Mutating a nanobody against an Amphi-Trp domain-containing protein

The target is an Amphi-Trp domain-containing protein from Bacillota.

Target sequence: MSAKKKQVLFSSEESRSIAEIGDFLIQAGQNLKNKGFFNLIQGDRKIGIRPSEATKLELRYEVKNEARYSFEIEIEWRPGSGNAADKVGIS

Starting nanobody, numbered sequentially along the chain: DVQLVESGGGLVQPGGSLRLSCAASGRTSSIKVMGWFRQAPGKAREFVVAIGTFGIAYDAVSLEGRFTISRDNAKNTVYLQINSLRPEDTAVYYCASTVSSTLGYPVDENDFDYWGQGTLVTVSS

Here is the predicted structure of the unmutated complex.
Amino acid sequence: MSAKKKQVLFSSEESRSIAEIGDFLIQAGQNLKNKGFFNLIQGDRKIGIRPSEATKLELRYEVKNEARYSFEIEIEWRPGSGNAADKVGIS
Amino acid sequence: DVQLVESGGGLVQPGGSLRLSCAASGRTSSIKVMGWFRQAPGKAREFVVAIGTFGIAYDAVSLEGRFTISRDNAKNTVYLQINSLRPEDTAVYYCASTVSSTLGYPVDENDFDYWGQGTLVTVSS
């Protein structure tokens, strides 16, 4: 399998308390359950995260060099039939 | 425990833009969501937009994306950018905040704990 071109449409790295991270997960989850999508605002940009009906959840718990732990939650989908541009909100 | 103060209201022409500010003070670390409501004369207060942790946004669908929220965490301040103003946008705009990690669906005023005094926006006809 060859490497695919990667385009980063949104990124954020911030030190936050565990409680703040929990609030994010709750709020994102509430929007996903109620609307099927959520929006992220960074400065004046608004990015829509709009999974299709066929989504995959991947979970990965890793340690690097016996010292750095990470837990990844990955939601993966392909654009639905129709307009793929609507899957990445622009405001 | 939390005080909210709006500013930036005023008279504006149709098609114009306006930016409202809401500064929070007091126990601001308890705030989970901040947002905006508006109340036109003779109407119920209606939800406009809100922002939560890591920039999670809540939008009222009926407003066609003309209302954008942003936040300056260093100042504990949220902003409401209103573009393409119409006479029907004339209202008192209220800032609100909640310590709850969850909101109702649809979002309504009972989801919020603290309120500002409101700032009047008048769009001339």
């Amino acid at each position: 399998m060859s490497a695919k071109k990667k385009q980063v449409l949104f990124s954020s790295e911030e030190s936050r308390s565990i409680a703040e991270i929990g609030d994010f997960l709750i709020q994102a989850g509430q929007n996903l359950k109620n609307k099927g999508f959520f929006n992220l605002i960074q400065g004046d940009r608004k990015i829509g995260i709009r999974p299709s009906e066929a989504t995959k959840l991947e979970l990965r718990y890793e340690v690097k060099n016996e010292a750095r732990y990470s837990f990844e939650i990955e939601i993966e989908w392909r654009p639905g039939s129709g307009n793929a541009a609507d899957k990445v909100g622009i405001s | 425990d939390v005080q909210l103060v709006e500013s930036g209201g005023g008279l504006v022409q149709p098609g114009g833009s306006l930016r409202l500010s809401c500064a929070a003070s007091g126990r601001t670390s308890s705030i989970k969501v901040m947002g905006w409501f508006r109340q036109a004369p003779g109407k119920a207060r209606e939800f406009v937009v809100a922002i939560g942790t890591f920039g999670i946004a809540y939008d009222a669908v009926s407003l066609e994306g003309r209302f954008t929220i942003s936040r300056d965490n260093a100042k504990n301040t949220v902003y409401l950018q209103i573009n393409s103003l119409r006479p029907e946008d004339t209202a008192v705009y209220y800032c609100a905040s909640t310590v709850s990690s969850t909101l109702g669906y649809p979002v309504d005023e009972n989801d919020f704990d603290y309120w500002g005094q409101g700032t009047l926006v008048t769009v001339s006809s």

All structures and binding effects described here are predicted by computation; none is measured in a laboratory.

1. What happens when the binder's tyrosine 58 goes to lysine in CDR2 and leucine 103 to isoleucine in CDR3? Result: predicted binding is weaker. In the starting design, Tyr58 grazes Gln27, Gln30 and Asn31 on a target helix, and the Leu103 backbone hydrogen-bonds to that Gln30. The variant cannot be placed reliably, so its contacts are unknown and neither mutation can be singled out.

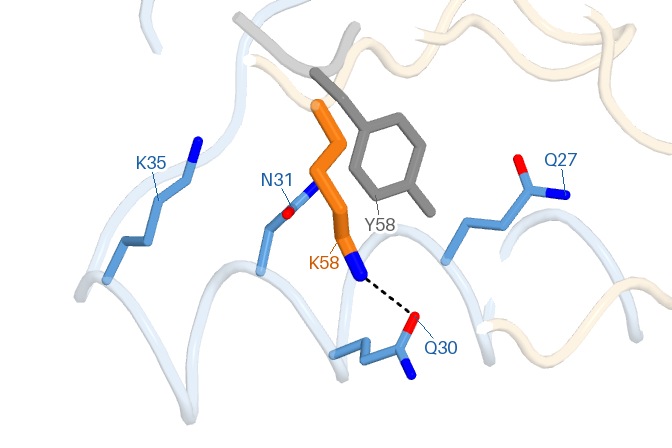
Tyrosine 58 to lysine near target Gln27, Gln30 and Asn31, with the old side chain gray, the new one orange and target residues blue. These views use one predicted model apiece and draw its polar contacts as dashes; the text counts only contacts that most of the models share.

2. And if the only mutation is leucine 103 to glycine? Result: computed binding goes down, and the pose becomes uncertain. Glycine could in principle make the same backbone hydrogen bond to target Gln30. Leucine may therefore matter by holding the loop in shape, a job for which flexible glycine is poorly suited.

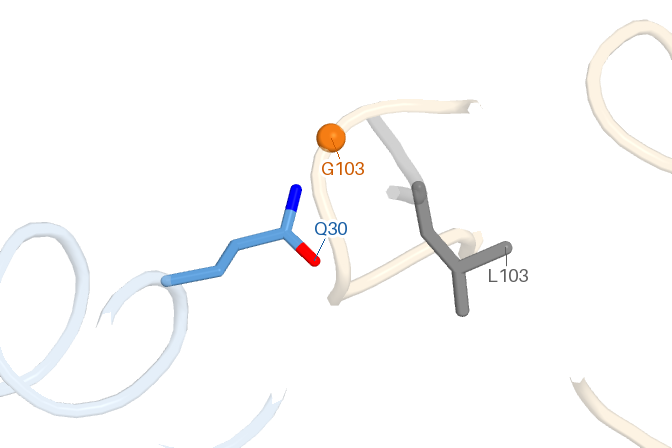
Leucine 103 to glycine, overlaid on the earlier pose beside target Gln30.

3. How does CDR3 respond to serine 101 to arginine together with tyrosine 105 to lysine? Result: this is expected to be a weaker binder, with no dependable pose. Ser101 hydrogen-bonds to target Asp23 and rests against Ile26, while Tyr105 lies on the target's Asn34 and Lys35. Arginine might pair with the aspartate, but it is much longer than serine, and the new lysine may be repelled by target Lys35.

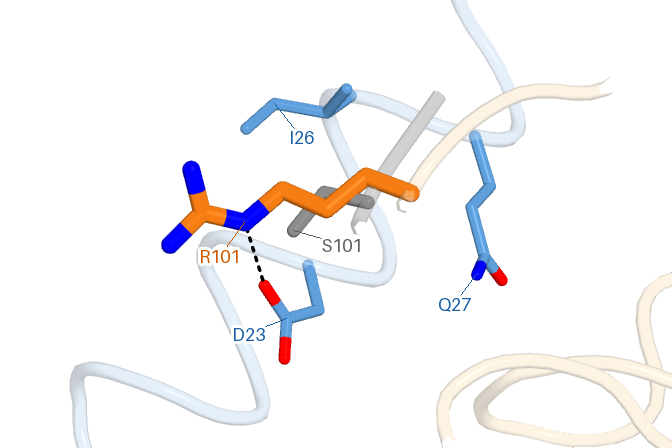
Serine 101 to arginine near target Asp23, Ile26 and Gln27.

4. What does glycine 52 to asparagine do in CDR2? Result: predicted binding is much weaker. Gly52 only brushes target Gln27, yet this single mutation leaves the complex without a trustworthy pose. Glycine probably supplies clearance or a backbone shape that asparagine cannot.

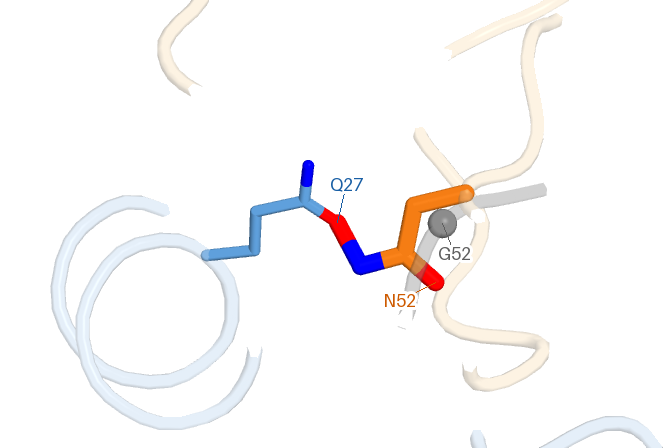
Glycine 52 to asparagine beside target Gln27.

5. Suppose we combine isoleucine 51 to threonine, glycine 55 to leucine and serine 101 to methionine? Result: computed binding is essentially unchanged, so the starting design remains the current lead. The smaller Thr51 nearly loses touch with target Ile41. Leu55 keeps the backbone hydrogen bond to that strand residue and adds packing against target Phe24. Met101 gives up the hydrogen bond to target Asp23 but lies along Asp23, Ile26 and Gln27. Binder Phe54 gains contact with target Glu20 while Lys32 and Thr53 lose some of their contacts, so gains and losses may cancel.

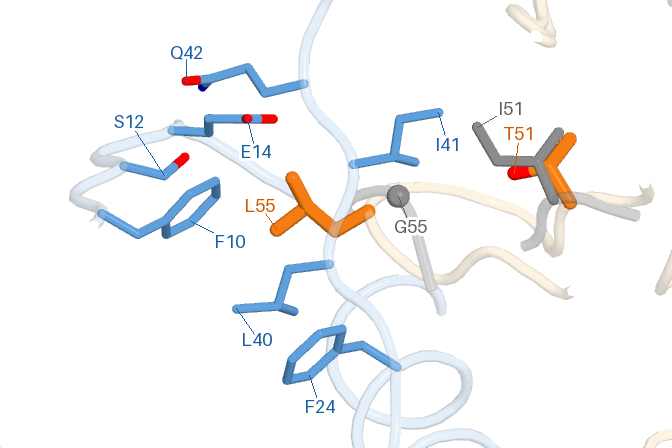
Glycine 55 to leucine and isoleucine 51 to threonine near target Phe24, Leu40 and Ile41.

6. What about leucine 103 to tyrosine with glycine 104 to aspartate? Result: computed binding drops sharply, and no convincing pose emerges. Both binder positions sit by target Gln30, Leu103 bonding through its backbone and Gly104 just touching. A bulky ring beside a new charge may distort this stretch of CDR3.

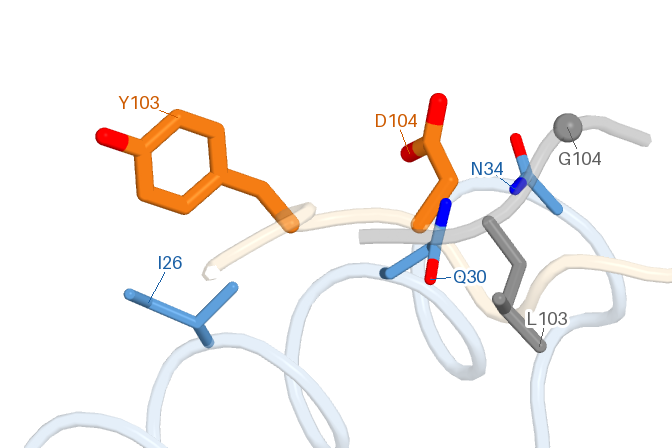
Leucine 103 to tyrosine and glycine 104 to aspartate, overlaid on the earlier pose near target Ile26, Gln30 and Asn34.

7. What follows from glycine 52 to leucine, glycine 55 to isoleucine and isoleucine 56 to tyrosine, all in CDR2? Result: the variant is inferior by the score, and its placement is uncertain. Ile56 nestles between the target's helix (Phe24, Gln27, Ala28) and strand (Phe38, Leu40). Tyrosine may overfill this largely hydrophobic pocket, although losing Gly52, which is costly in round 4, could also account for the decline.

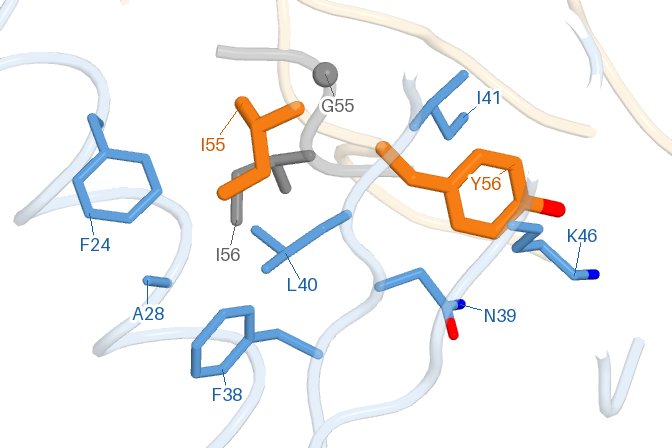
Isoleucine 56 to tyrosine and glycine 55 to isoleucine near target Phe24, Ala28, Phe38 and Leu40.

8. Where do threonine 53 to arginine, phenylalanine 54 to proline and serine 101 to tyrosine take us? Result: they are predicted to destabilize the complex greatly. In the current lead, Thr53 meets target Asp23, Phe24 and Gln27, Phe54 covers target Arg16 and Phe24, and Ser101 bonds to target Asp23. Proline removes the ring and constrains the backbone, but without a reliable pose the cause stays open.

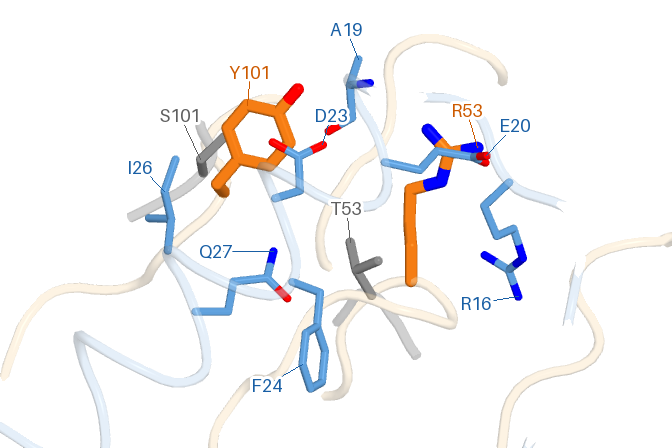
Serine 101 to tyrosine and threonine 53 to arginine, overlaid on the earlier pose near target Glu20, Asp23 and Gln27.

9. What of threonine 102 to serine and tyrosine 105 to phenylalanine in CDR3? Result: predicted binding is stronger, and this becomes the current lead. Ser102, like the threonine, only skims target Ile26 and Gln30. Phe105 keeps the contacts with target Asn34 and Lys35 and extends to Gln30 and Asn31. Binder Tyr58 now packs against and hydrogen-bonds to target Gln30, and a backbone bond to target Gln27 appears at Ser101 as one disappears at Lys32. The ring may settle closer without its hydroxyl, though neither mutation is tested alone.

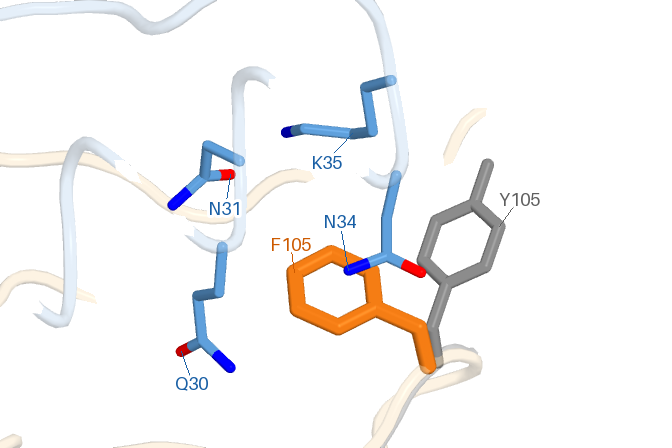
Tyrosine 105 to phenylalanine beside target Gln30, Asn31, Asn34 and Lys35.

10. How does the new lead take phenylalanine 54 to tryptophan, glycine 55 to asparagine and leucine 103 to aspartate? Result: it is expected to be a far weaker binder, with no settled pose. Phe54 lies against target Glu14, Arg16 and Phe24, while Gly55 and Leu103 bond through their backbones to target Ile41 and Gln30. A larger ring might crowd the site, or aspartate might unsettle CDR3 as glycine seems to.

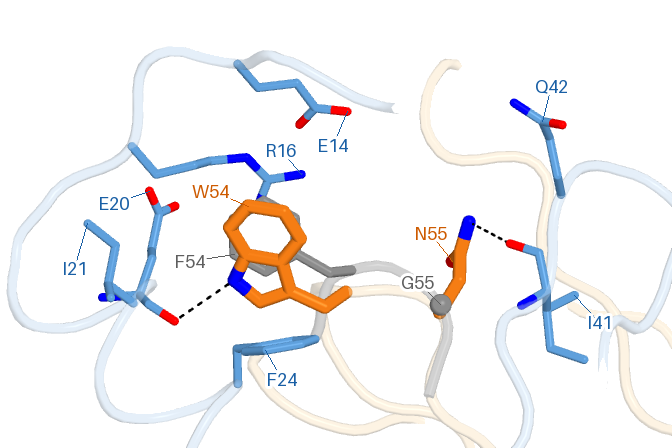
Phenylalanine 54 to tryptophan and glycine 55 to asparagine near target Arg16, Phe24 and Ile41.

11. Consider glycine 52 to asparagine, phenylalanine 54 to glutamate and isoleucine 56 to alanine: what would you expect? Result: computed binding goes down steeply, and the pose is unresolved. Asn52 is already damaging on its own. In addition, glutamate puts charge where a ring met target Phe24, and alanine would leave the pocket by target Phe38 and Leu40 mostly empty.

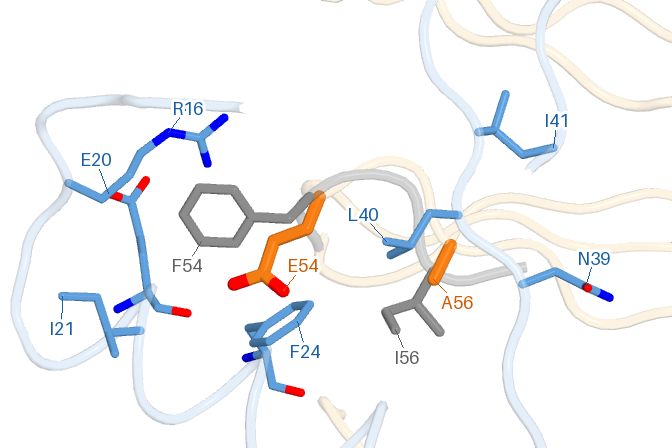
Isoleucine 56 to alanine and phenylalanine 54 to glutamate, overlaid on the earlier pose near target Arg16, Phe24 and Leu40.

12. What comes of serine 101 to asparagine with phenylalanine 105 to glycine? Result: predicted binding weakens. Asn101 still engages target Asp23, Ile26 and Gln27 and adds a backbone bond to Gln30. Gly105, however, scarcely reaches target Asn34 and Lys35, and the binder's Tyr58 and Ile51 lose their holds on target Gln30 and Ile41. The missing ring is the likelier cause.

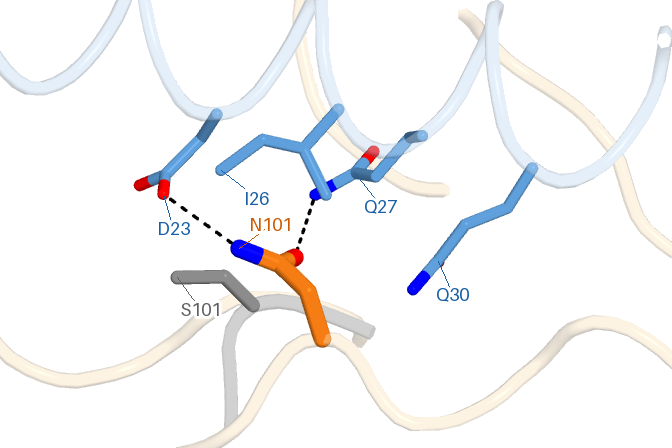
Serine 101 to asparagine near target Asp23, Ile26, Gln27 and Gln30.

13. And isoleucine 51 to methionine, isoleucine 56 to threonine and serine 102 to asparagine? Result: the variant is far inferior by the score and cannot be positioned with confidence. Ile51 rests on target Ile41, and Ser102 has little contact to lose. Threonine would bring a hydroxyl into the greasy pocket that Ile56 fills, a plausible but unproven reason for the loss.

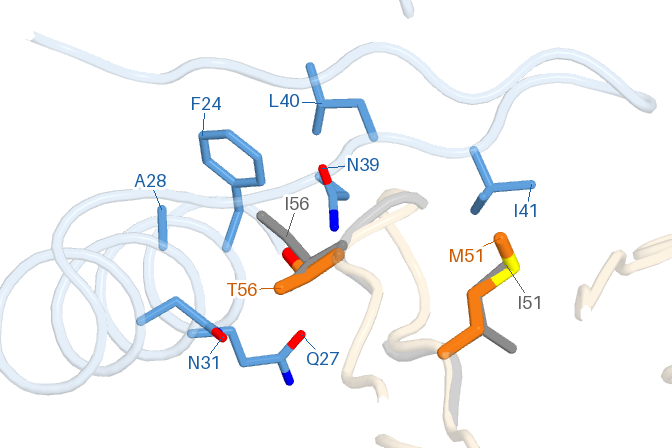
Isoleucine 56 to threonine and isoleucine 51 to methionine, overlaid on the earlier pose near target Phe24, Ala28 and Ile41.

14. What does threonine 53 to leucine do by itself? Result: computed binding goes down. Leu53 keeps the backbone bond to target Gln27 and the contact with Asp23, but loses threonine's side-chain hydrogen bond to Gln27 and trades target Phe24 for Glu20. Binder Asp59 and Ser101 each lose a hydrogen bond, though Lys32 regains one. A hydrophobic side chain seems ill matched to these acidic neighbors.

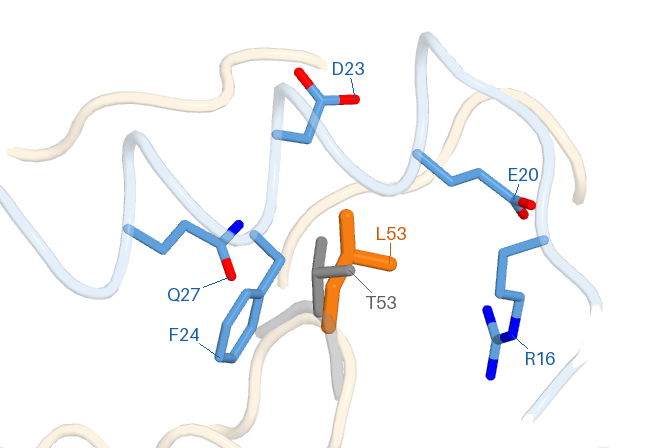
Threonine 53 to leucine near target Glu20, Asp23, Phe24 and Gln27.

15. How do isoleucine 56 to leucine, serine 102 to proline and phenylalanine 105 back to tyrosine fare together? Result: predicted binding is much weaker, with no credible pose. Tyr105 is compatible with the starting complex, so suspicion falls mainly on the others. Leucine branches differently and may misfit the pocket by target Phe24, while proline may bend CDR3 beside target Gln30.

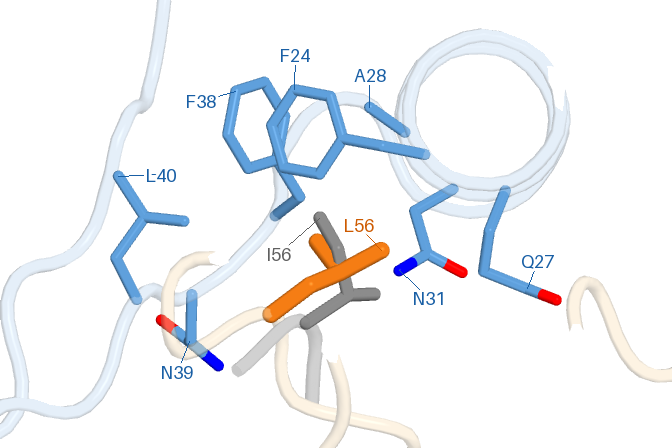
Isoleucine 56 to leucine near target Phe24, Ala28, Phe38 and Leu40.

16. What happens with lysine 32 to asparagine in CDR1? Result: this mutation is predicted to stabilize the complex, and it enters the current lead. Lys32 forms a salt bridge with target Asp23, whereas Asn32 hydrogen-bonds to both Asp23 and Gln27, one helical turn apart. A short amide bridging the two apparently outweighs the ion pair, even though binder Thr53 loses much of its contact with the helix.

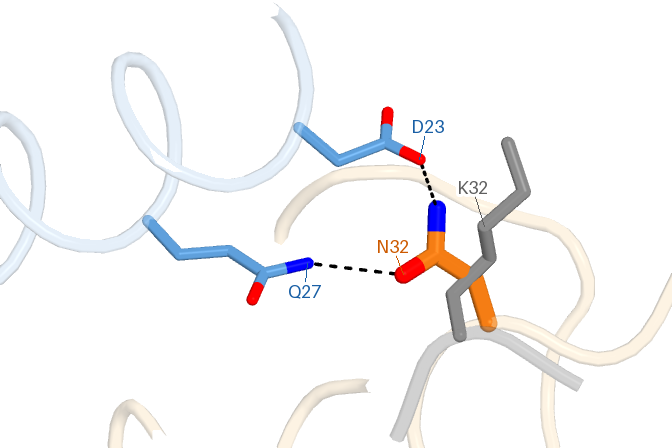
Lysine 32 to asparagine beside target Asp23 and Gln27.

17. What if asparagine 32 goes back to lysine while phenylalanine 105 goes to asparagine? Result: computed binding falls a long way. The salt bridge to target Asp23 returns, as do contacts of binder Thr53, but Asn105 retains only target Asn34 from the patch the ring covered. Reverting position 32 alone would merely restore the round 9 design, so the lost ring probably deepens the fall.

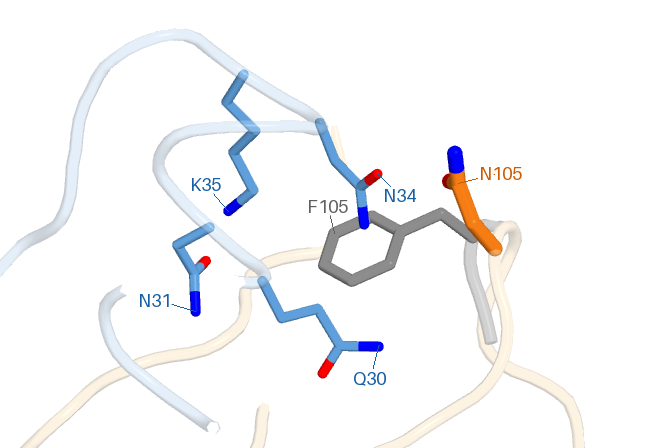
Phenylalanine 105 to asparagine near target Gln30, Asn31, Asn34 and Lys35.

18. What is the effect of glycine 52 to threonine with glycine 55 to phenylalanine? Result: the variant is expected to be a much weaker binder. Thr52 gains packing and a hydrogen bond with target Gln27, and Phe55 adds packing on target Ile41 while keeping its backbone bond. Binder Tyr58 and Ser101 lose contact with target Gln27 and Ile26, but other contacts appear, so the contacts hardly explain so large a loss. Strain from replacing Gly52 is one possibility.

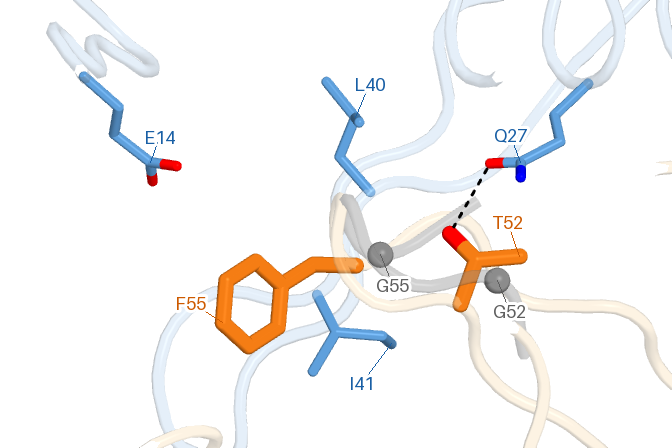
Glycine 55 to phenylalanine and glycine 52 to threonine near target Gln27, Leu40 and Ile41.

19. What about threonine 53 to arginine and phenylalanine 54 to methionine in CDR2, plus asparagine 110 to serine in CDR3? Result: the variant is superior by the score and takes over as the current lead. Flexible Met54 keeps the contacts with target Arg16 and Phe24 and adds Glu20. Arg53 only grazes that glutamate, where threonine grazed target Arg16 and Gln27, though the opposite charges may help. Position 110 has no lasting target contact before or after, and no mutation can be credited separately.

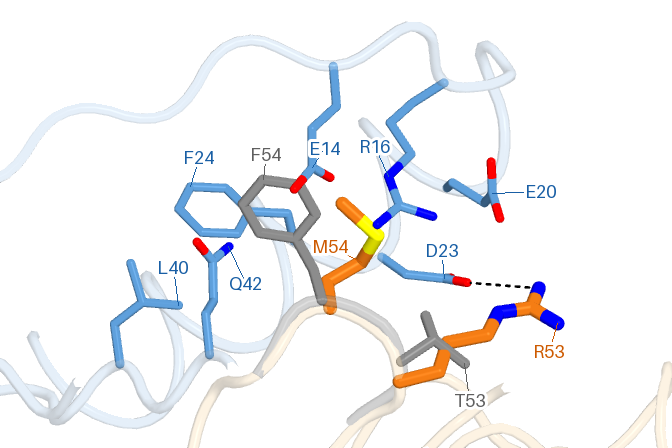
Phenylalanine 54 to methionine and threonine 53 to arginine near target Arg16, Glu20 and Phe24.

The round 19 design is the best overall, with a confidently modelled interface and far stronger predicted binding than the start. It carries the mutations of rounds 9, 16 and 19.

Final sequence: DVQLVESGGGLVQPGGSLRLSCAASGRTSSINVMGWFRQAPGKAREFVVAIGRMGIAYDAVSLEGRFTISRDNAKNTVYLQINSLRPEDTAVYYCASTVSSSLGFPVDESDFDYWGQGTLVTVSS

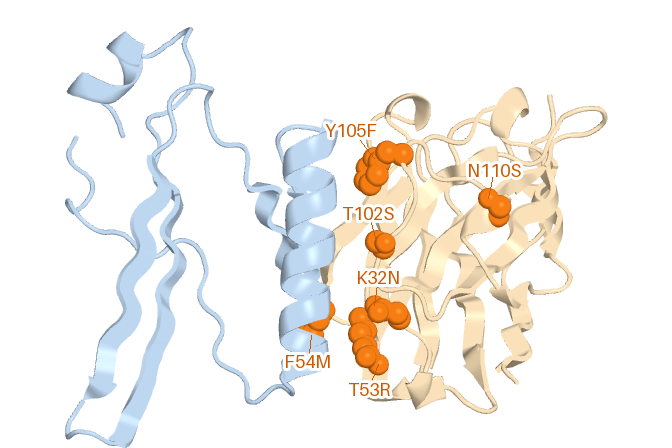
The whole final complex, with the target pale blue, the binder pale orange and side chains that differ from the start as orange spheres.

The predictions favor a binder that grips the target's helix and neighboring strand together. Between them, they favor isoleucine at binder position 56, in the pocket by target Phe24, Ala28 and Phe38; every replacement fares worse, though always alongside other mutations. Along the strand, the backbones of binder Gly55 and Ala57 pair with target Ile41 and Asn39, with binder Ile51 packed against Ile41.

On the helix, they favor compact hydrogen-bonding side chains facing target Asp23 and Gln27, namely binder Asn32 and Ser101, with Tyr58 and the Leu103 backbone holding target Gln30. Hydrophobic cover suits both ends: binder Met54 over target Arg16, Glu20 and Phe24, and the Phe105 ring across target Gln30, Asn31, Asn34 and Lys35.

They argue against replacing binder Gly52 or Leu103, putting leucine at 53, or giving up the ring at 105. Extra contacts or a salt bridge do not by themselves ensure stronger predicted binding.